Researcher: The target is a putative ECF-type sigma factor of DNA-directed RNA polymerase from Bacteroidota, possibly just one domain of it. The site is largely helical, and the binder is a 69-residue minibinder.

Target sequence: MNQKTFIKTFKDVQQKMYFLSKRLLTSHEEAADAVQEVMVRLWEKRFQLEEIRNKEAYAMQMVKNYSLDRLKSKQASHLKIVHTNYDSEERNIEDELERQGKVKLVQNMINELPEKYRMIIQLRDIQRYDFEAIEKILDMKATAVRVGLSRARKLLKEKIEEQYKTEIA

Starting binder sequence: SREEARARAEHAIAFIRFFASIILSVKSDDPDVKRNMAFGIRILLNLFADFLTDEQFDDLKDELFGKLQ

Computed backbone of the complex, before any changes:
């Protein structure tokens, strides 16, 4: 596979890889790094890619595996994300956080799910992959994908209903 | 039954509209903010899509994304 064909093949996949990685890593910088690393690995394998039937699912599987490995490495105390020195402007920061919470209401609920369910919702409900592709991307059997999707949607519905009760209470 | 299915669709539409209204209450011209709002609305629609007819889904989608513009 030459450079022109390679770029054409993966042009539209890079954005999908980014958002799947960001669903797991939550960091723009980390997700961008993951996509770049996977693109380098795909280029190194470019002559072997012609044998792969679904190159998009293969790329998505690579970024999922890379991102899960990075997630395991990042589960240390780096959760202290707020390195910002807040001072007398704390009120303006609090108002901005409230607006961001409203804008990202659903995304934040998805990010509270176990990572397996986050991935299933991202791939099926956001990126619209068919079940065969999801089976390959996630290394799951057909029944496990369907059961996992049903459970992920149920958990998300429960979070939505819980938030609804809080908002009207 | 048909009546239960209609009631379930009405409840789904109510939930979608309720949370979409919270999202849409934020006024911004920032493309990143609008993209995040669109993702949230799309997830709400897709989450309850099985309870909706294609017409109900398309009508609600046009309503909510019309407000986003």
């Amino acid at each position: 596979m030459n450079q022109k064909t390679f770029i054409k093949t993966f042009k539209d996949v890079q954005q999908k890889m980014y958002f799947l990685s960001k669903r797991l890593l939550t960091s723009h910088e980390e997700a961008a790094d993951a996509v770049q690393e996977v693109m380098v690995r795909l280029w190194e394998k470019r002559f072997q890619l012609e044998e792969i039937r679904n190159k998009e699912a293969y790329a998505m599987q690579m970024v999922k595996n890379y991102s899960l490995d990075r997630l395991k490495s990042k589960q240390a105390s780096h959760l202290k994300i707020v390195h910002t020195n807040y001072d007398s402007e704390e009120r303006n920061i609090e108002d901005e956080l409230e607006r961001q919470g409203k804008v990202k209401l659903v995304q934040n609920m998805i990010n509270e799910l176990p990572e397996k369910y986050r991935m299933i919702i991202q791939l099926r409900d956001i990126q619209r992959y068919d079940f065969e592709a999801i089976e390959k991307i996630l290394d799951m059997k057909a029944t496990a994908v369907r059961v996992g999707l049903s459970r992920a949607r149920k958990l998300l519905k429960e979070k939505i209903e819980e938030q609804y009760k809080t908002e009207i209470a | 039954s048909r009546e239960e299915a209609r009631a379930r669709a009405e409840h789904a539409i109510a939930f979608i509209r309720f949370f979409a209204s919270i999202i849409l209450s934020v006024k911004s011209d920032d493309p990143d903010v609008k993209r995040n709002m669109a993702f949230g609305i799309r997830i709400l629609l897709n989450l309850f899509a099985d309870f909706l007819t294609d017409e109900q889904f398309d009508d609600l989608k046009d309503e909510l994304f019309g407000k986003l513009q």

Modeller: All the structures and binding outcomes here are computed predictions, not measurements. Each design makes one or more swaps in the template, meaning the best binder so far.

Researcher: With aspartate in place of Ser25, would the binder hold the target more firmly?

Modeller: No, it is predicted to hold less firmly. Ser25, in the binder's first helix, only grazes target Lys102. Aspartate might seem a natural partner for lysine, but this design has no reliable placement on the target, so contacts cannot explain the loss. Serine stays.

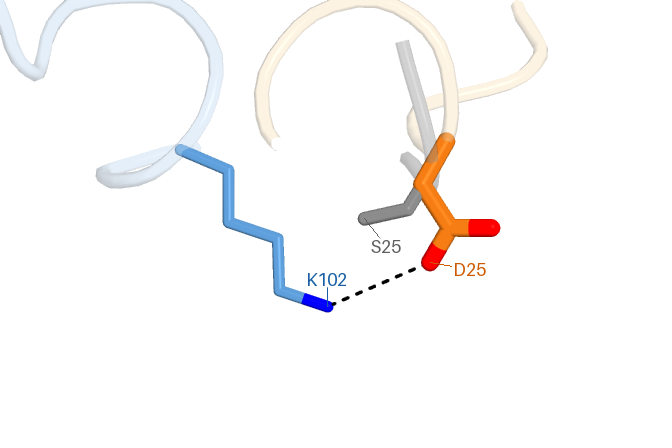
Aspartate in place of Ser25 near target Lys102, with the old side chain gray, the new one orange and the target blue. In every panel, a dashed line is a polar contact in that particular model; the description keeps to bonds found in a majority of the models.

Researcher: Does isoleucine in place of Phe39 improve, impair or maintain binding?

Modeller: It likely improves it, by a large predicted margin. In the second helix, phenylalanine hardly meets target Gln107, whereas isoleucine rests against both Gln107 and Ile126. Binder Lys27 also gains a backbone hydrogen bond with target Arg99. A compact, branched side chain seems to fit here better than a flat ring. This design becomes the template.

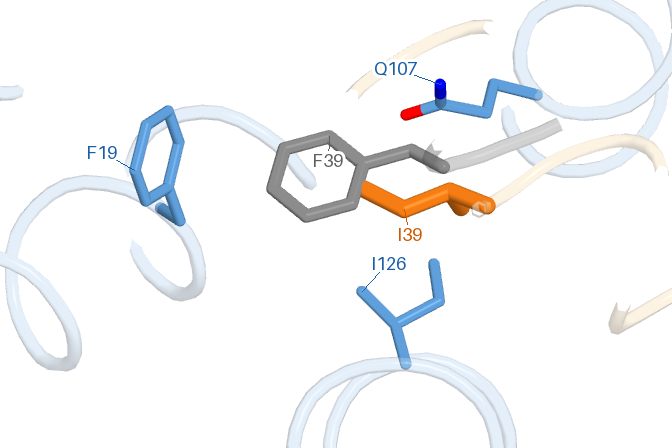
Isoleucine in place of Phe39, with target Phe19, Gln107 and Ile126.

Researcher: I need a binder at least as good as the template. Does aspartate in place of Phe51 clear that bar?

Modeller: Yes, it is predicted to match it. This second-helix position trades a glancing contact with target Lys157 for a salt bridge. Exposed charges already interact well with water, which may be why pairing them adds little. The template keeps Phe51.

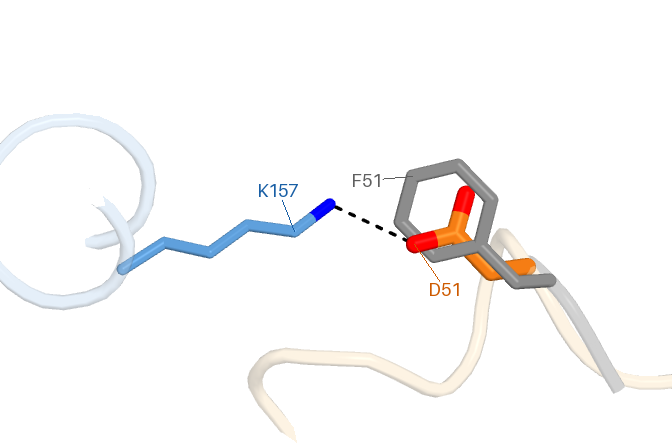
Aspartate in place of Phe51, with target Lys157.

Researcher: Would leucine in place of Val26 give a firmer hold?

Modeller: No, the computed hold is far weaker. From the binder's loop, valine nestles against target Arg99, Lys102 and Val103. Leucine loses Lys102, and binder Lys27 loses its backbone bond with Arg99, although binder Ile23 now reaches Val103. The longer side chain probably disturbs how the loop sits. Valine stays.

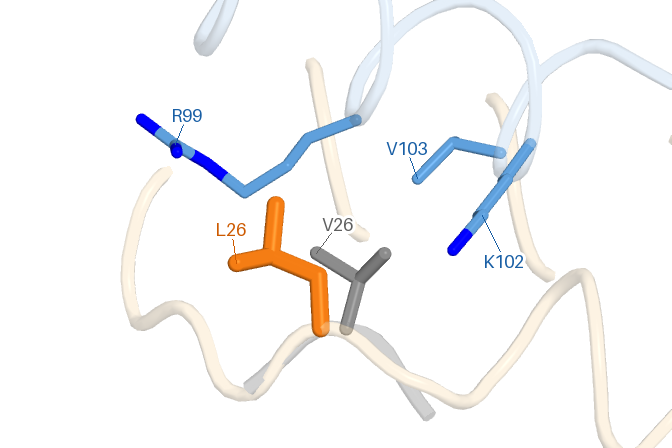
Leucine in place of Val26, with target Arg99, Lys102 and Val103.

Researcher: What is your estimate for glutamine in place of binder Phe19, together with glutamate in place of Leu47?

Modeller: They are expected to impair binding. In the first helix, Phe19 lies against target Leu105, Ile160, Gln163 and Tyr164; in the second, Leu47 meets target Arg153 and Leu156. After the swaps, the binder sits differently: glutamine touches target Val106 and hydrogen-bonds to the backbone of Gln107, while glutamate also bonds to Gln107. Losing nonpolar surface plausibly undermines the original arrangement, but neither swap can be blamed alone. Neither is kept.

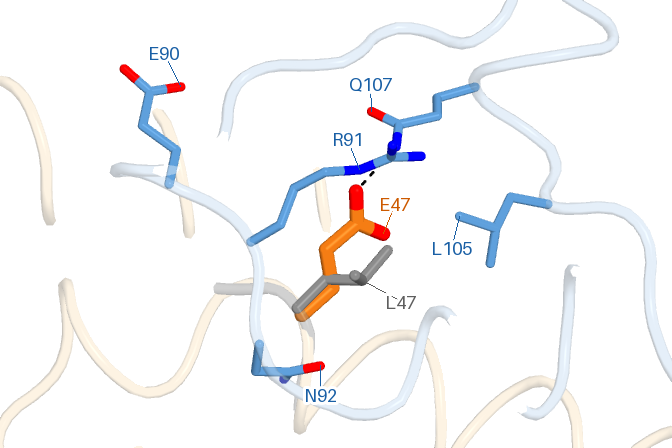
Glutamate in place of Leu47, with the old binder overlaid on the new pose, and target Glu90, Arg91, Asn92, Leu105 and Gln107.

Researcher: Does a design with threonine in place of Ile22 and arginine in place of Leu44 at least equal the template?

Modeller: No, it is predicted to fall short. Ile22 in the first helix covers target Lys102 and Leu105, and Leu44 in the second covers target Val106. The altered binder takes another position, with threonine touching target Ile126 and hydrogen-bonding to its backbone. Arginine forms a salt bridge with target Asp125 but lies near the similarly charged Arg153. These contacts apparently fail to replace the hydrophobic ones, and both swaps are dropped.

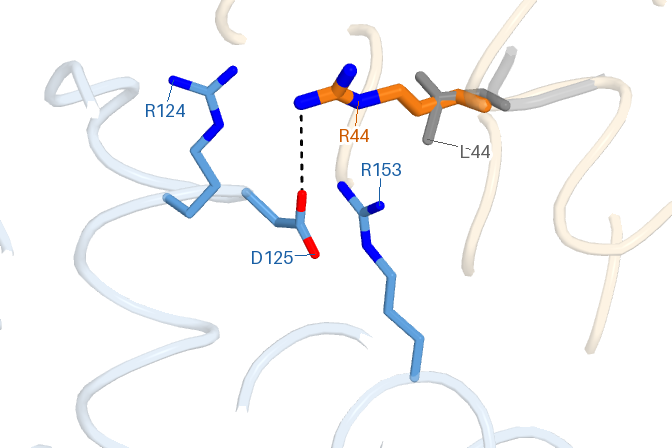
Arginine in place of Leu44, with the old binder overlaid on the new pose, and target Arg124, Asp125 and Arg153.

Researcher: With histidine in place of Phe18 and valine in place of Leu47, would the binder grip more tightly?

Modeller: Yes, more tightly, as modelled. In the first helix, Phe18 leans on target Tyr164 and Glu167. Histidine keeps the tyrosine contact and hydrogen-bonds to the glutamate, which phenylalanine cannot do. Valine retains target Arg153 and Leu156 and adds Lys157. Elsewhere, binder Asn46 gains a hydrogen bond to target Asp125, while binder Lys27 loses its backbone bond with target Arg99. Either swap or both could be responsible, and both enter the template.

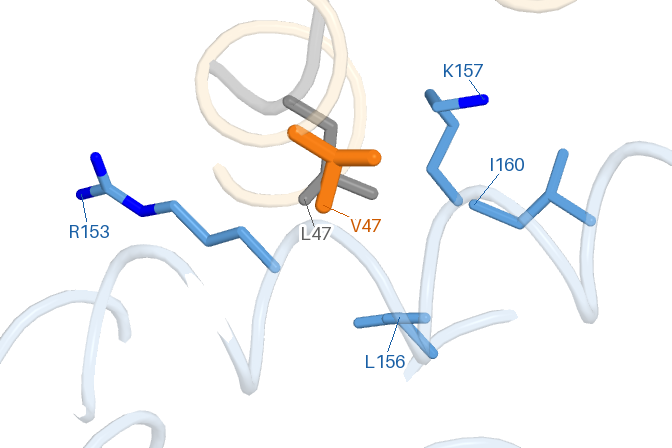
Valine in place of Leu47, with target Arg153, Leu156, Lys157 and Ile160.

Researcher: How is asparagine in place of Arg42 likely to affect binding?

Modeller: It is expected to maintain it. Arg42, in the second helix, lies against target Arg128, bringing positive charges together. Asparagine instead hydrogen-bonds to the backbone of target Asp125. That bond and the relief of repulsion may simply offset the lost packing. Arginine stays.

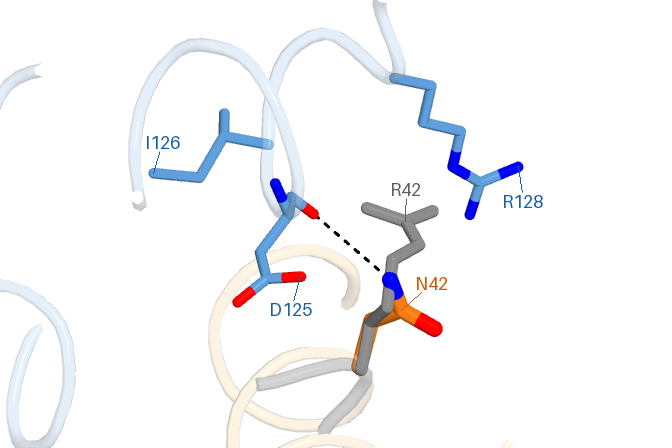
Asparagine in place of Arg42, with target Asp125, Ile126 and Arg128.

Researcher: Does methionine in place of Lys27 meet the template's standard?

Modeller: Yes, the two are predicted to be about level. This loop lysine now only brushes target Arg99, and methionine finds no lasting contact, so there seems little to lose or gain. The template is unchanged.

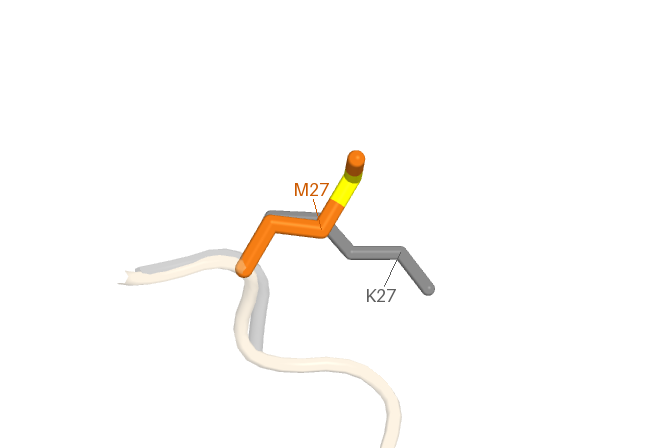
Methionine in place of Lys27, with no target residue close enough to be drawn.

Researcher: Would isoleucine in place of Phe15 strengthen the hold?

Modeller: Yes, the predicted hold is firmer. Phe15, in the first helix, contacts target Glu161 and Tyr164, and isoleucine keeps only Tyr164. However, binder His11 now reaches target Tyr164, binder Phe19 reaches target Glu167, and binder Leu44 reaches target Ile160. The smaller side chain may let the surrounding surface settle closer. Ile15 joins the template.

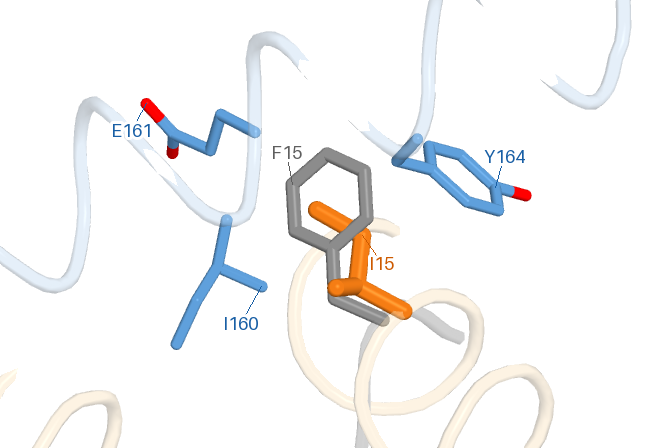
Isoleucine in place of Phe15, with target Ile160, Glu161 and Tyr164.

Researcher: Does tyrosine in place of Phe51 help, hurt or make no difference?

Modeller: It likely maintains binding, by the prediction. In the current template, Phe51 rests on target Lys157, and tyrosine does the same. Its hydroxyl gains no evident partner, and phenylalanine stays.

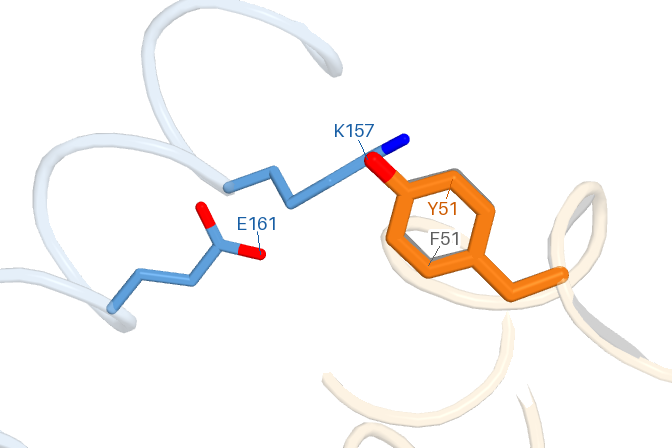
Tyrosine in place of Phe51, with target Lys157 and Glu161.

Researcher: Is a design with glutamate in place of Lys27 and phenylalanine in place of Leu44 at least as good as the template?

Modeller: Yes, it is computed to match it. Glutamate gives up lysine's faint contact with target Arg99, while phenylalanine covers target Val106 and Ile160 as leucine does. Binder Arg35 gains contact with the target's Phe19. Against that, binder Ile22 loses target Leu105, binder Val33 loses target Val103, and binder Asn36 loses its backbone bond with target Gln107. The changes seem to balance, and neither swap is kept.

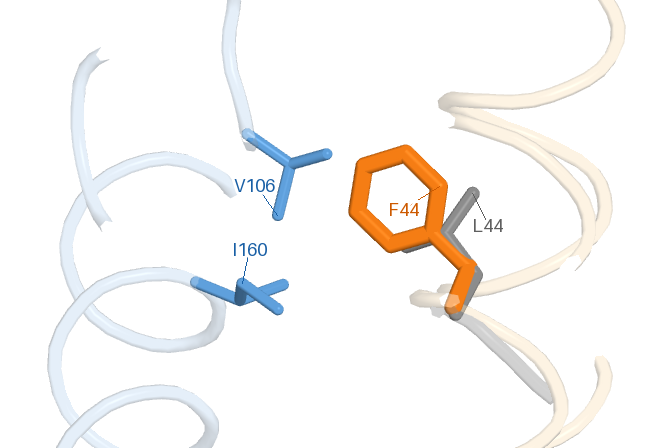
Phenylalanine in place of Leu44, with target Val106 and Ile160.

Researcher: Now that the template has Ile15, would asparagine in place of Arg42 hold more firmly?

Modeller: No, about as firmly as before, in the prediction. Here arginine hydrogen-bonds to the backbones of target Asp125 and Ile126 while still lying against Arg128. Asparagine makes no persistent contact. Binder Asn36 also loses its backbone bond with target Gln107, binder Asn46 its bond to Asp125, and binder Asp50 its salt bridge with target Lys157. Removing repulsion may compensate, but the contacts do not fully explain the tie. Arginine remains.

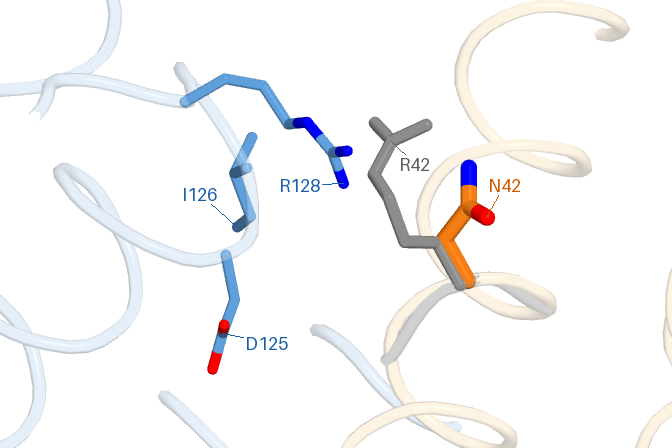
Asparagine in place of Arg42, with target Asp125, Ile126 and Arg128.

Researcher: What do you expect from glutamine in place of Ile39 plus phenylalanine in place of Ile43?

Modeller: Predicted binding is greatly impaired. Both second-helix isoleucines touch target Ile126, with Ile39 also on target Gln107 and Ile43 on target Val106. Glutamine has no stable contact, while phenylalanine reaches target Val106, Ile110, Ile121, Asp125 and Leu156. Binder Asn36 loses its hydrogen bonds with Gln107, and binder Arg42 its bond to the Asp125 backbone. The polar glutamine, the bulky ring or both may spoil a close fit, however widely the ring reaches. Both isoleucines stay.

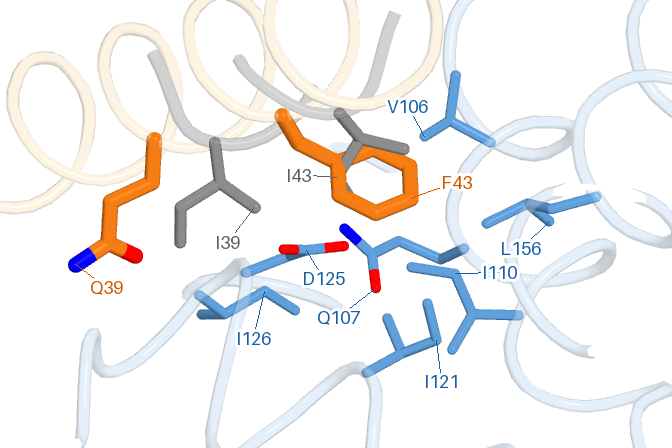
Phenylalanine in place of Ile43 and glutamine in place of Ile39, with target Val106, Gln107, Ile110, Ile121, Asp125, Ile126 and Leu156.

Researcher: Does glutamine in place of Ile22 clear the template's bar?

Modeller: Yes, modelled binding is about equal. Isoleucine's packing against target Lys102 and Leu105 gives way to a hydrogen bond with target Glu167. A polar residue thus seems tolerable here when it finds a suitable partner. The template keeps isoleucine.

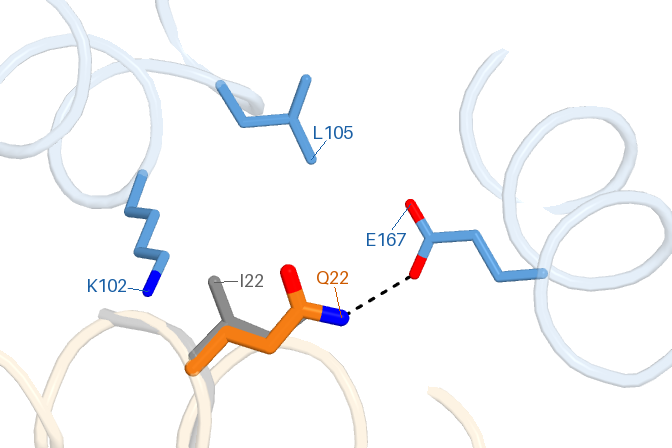
Glutamine in place of Ile22, with target Lys102, Leu105 and Glu167.

Researcher: Would the hold be firmer with isoleucine in place of binder Phe19?

Modeller: No, it is predicted to stay about the same. The ring spans target Leu105, Ile160, Gln163, Tyr164 and Glu167, while isoleucine touches only Tyr164. Binder His11 and Ile15 lose that tyrosine, and binder Leu44 loses Ile160. In exchange, binder Ile15 and His18 reach target Ile168, and His18 settles against Glu167. These new contacts may make up the difference. Phe19 stays.

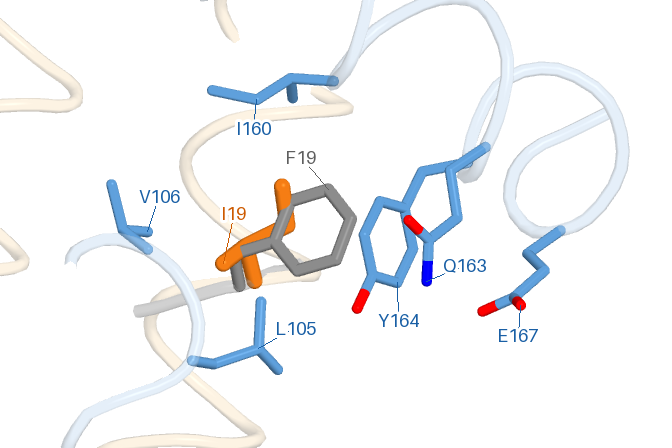
Isoleucine in place of binder Phe19, with target Leu105, Val106, Ile160, Gln163, Tyr164 and Glu167.

Researcher: Estimate the effect of tryptophan in place of Phe48 with glutamine in place of Phe51.

Modeller: The pair is expected to maintain binding. From the second helix, tryptophan covers target Lys157, Ile160 and Glu161, as Phe48 does. Glutamine only skims Lys157, where Phe51 rests against it, and binder Val47 loses target Arg153. There appears to be room for the larger ring, but neither swap is carried forward.

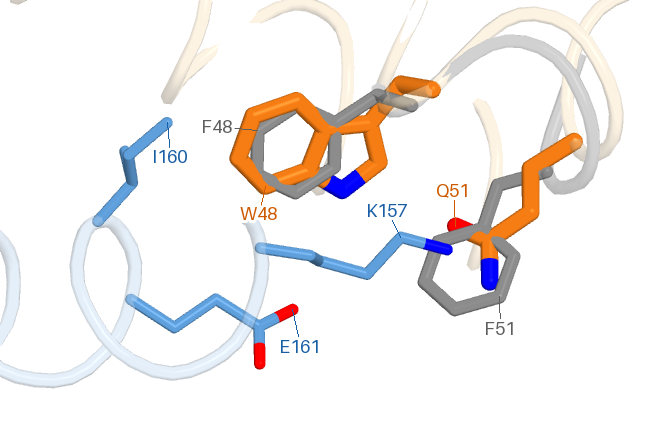
Tryptophan in place of Phe48 and glutamine in place of Phe51, with target Lys157, Ile160 and Glu161.

Researcher: Does arginine in place of Glu10, with aspartate in place of Phe51, measure up to the template?

Modeller: Yes, it is predicted to match it. Position 10, in the first helix, has no sustained target contact with either charge. Aspartate replaces the ring's packing against target Lys157 with a salt bridge, but binder Asp50 loses its own bridge to that lysine, so one charge pair seems merely to replace another. The template stands.

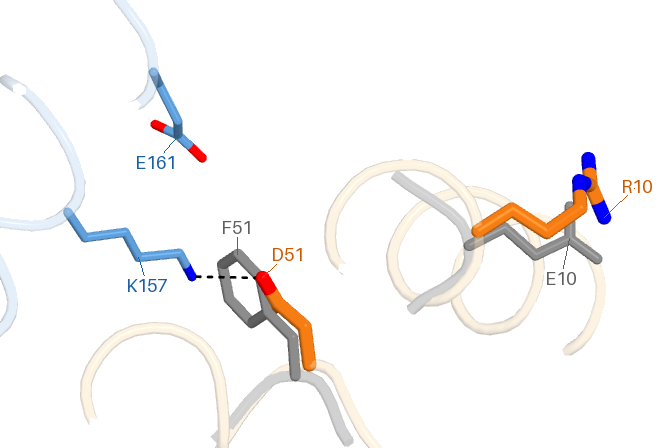
Aspartate in place of Phe51 and arginine in place of Glu10, with target Lys157 and Glu161.

Researcher: Which design ranks best overall?

Modeller: The one carrying Ile15, His18, Ile39 and Val47. It is predicted to bind far better than the start, and its interface is modelled with confidence.

Its sequence: SREEARARAEHAIAIIRHFASIILSVKSDDPDVKRNMAIGIRILLNVFADFLTDEQFDDLKDELFGKLQ

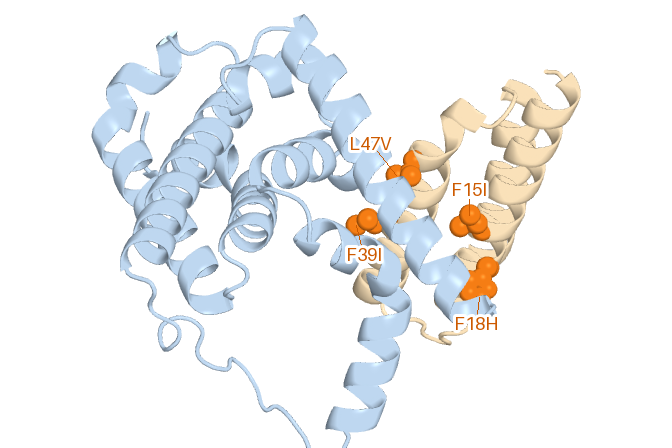
The whole final complex, with the target pale blue, the binder pale orange and the side chains that differ from the start as orange spheres.

Researcher: So what does this target want from a binder?

Modeller: The predictions favor closely fitting nonpolar side chains over sheer bulk. The clearest cases are binder Ile39 against target Gln107 and Ile126, binder Val26 against target Arg99, Lys102 and Val103, and binder Ile15 against target Tyr164. Binder positions 19, 43, 44 and 48 extend that hydrophobic face over target Leu105, Val106, Ile126 and Ile160, with some latitude in size at 19, 44 and 48.

Binder His18 and Val47 are favored as a pair. Hydrogen bonds from binder His18, Asn36 and Asn46 reach target Glu167, Gln107 and Asp125, respectively, though their separate worth is uncertain. Binder positions 10, 27, 42 and 51 tolerate the alternatives tried, without predicted gain.

The predictions argue against aspartate at binder position 25, leucine at 26, and phenylalanine at 15 or 39. They also disfavor the paired swaps that put polar or charged residues into the hydrophobic face: Gln19 with Glu47, Thr22 with Arg44, and especially Gln39 with the bulky Phe43.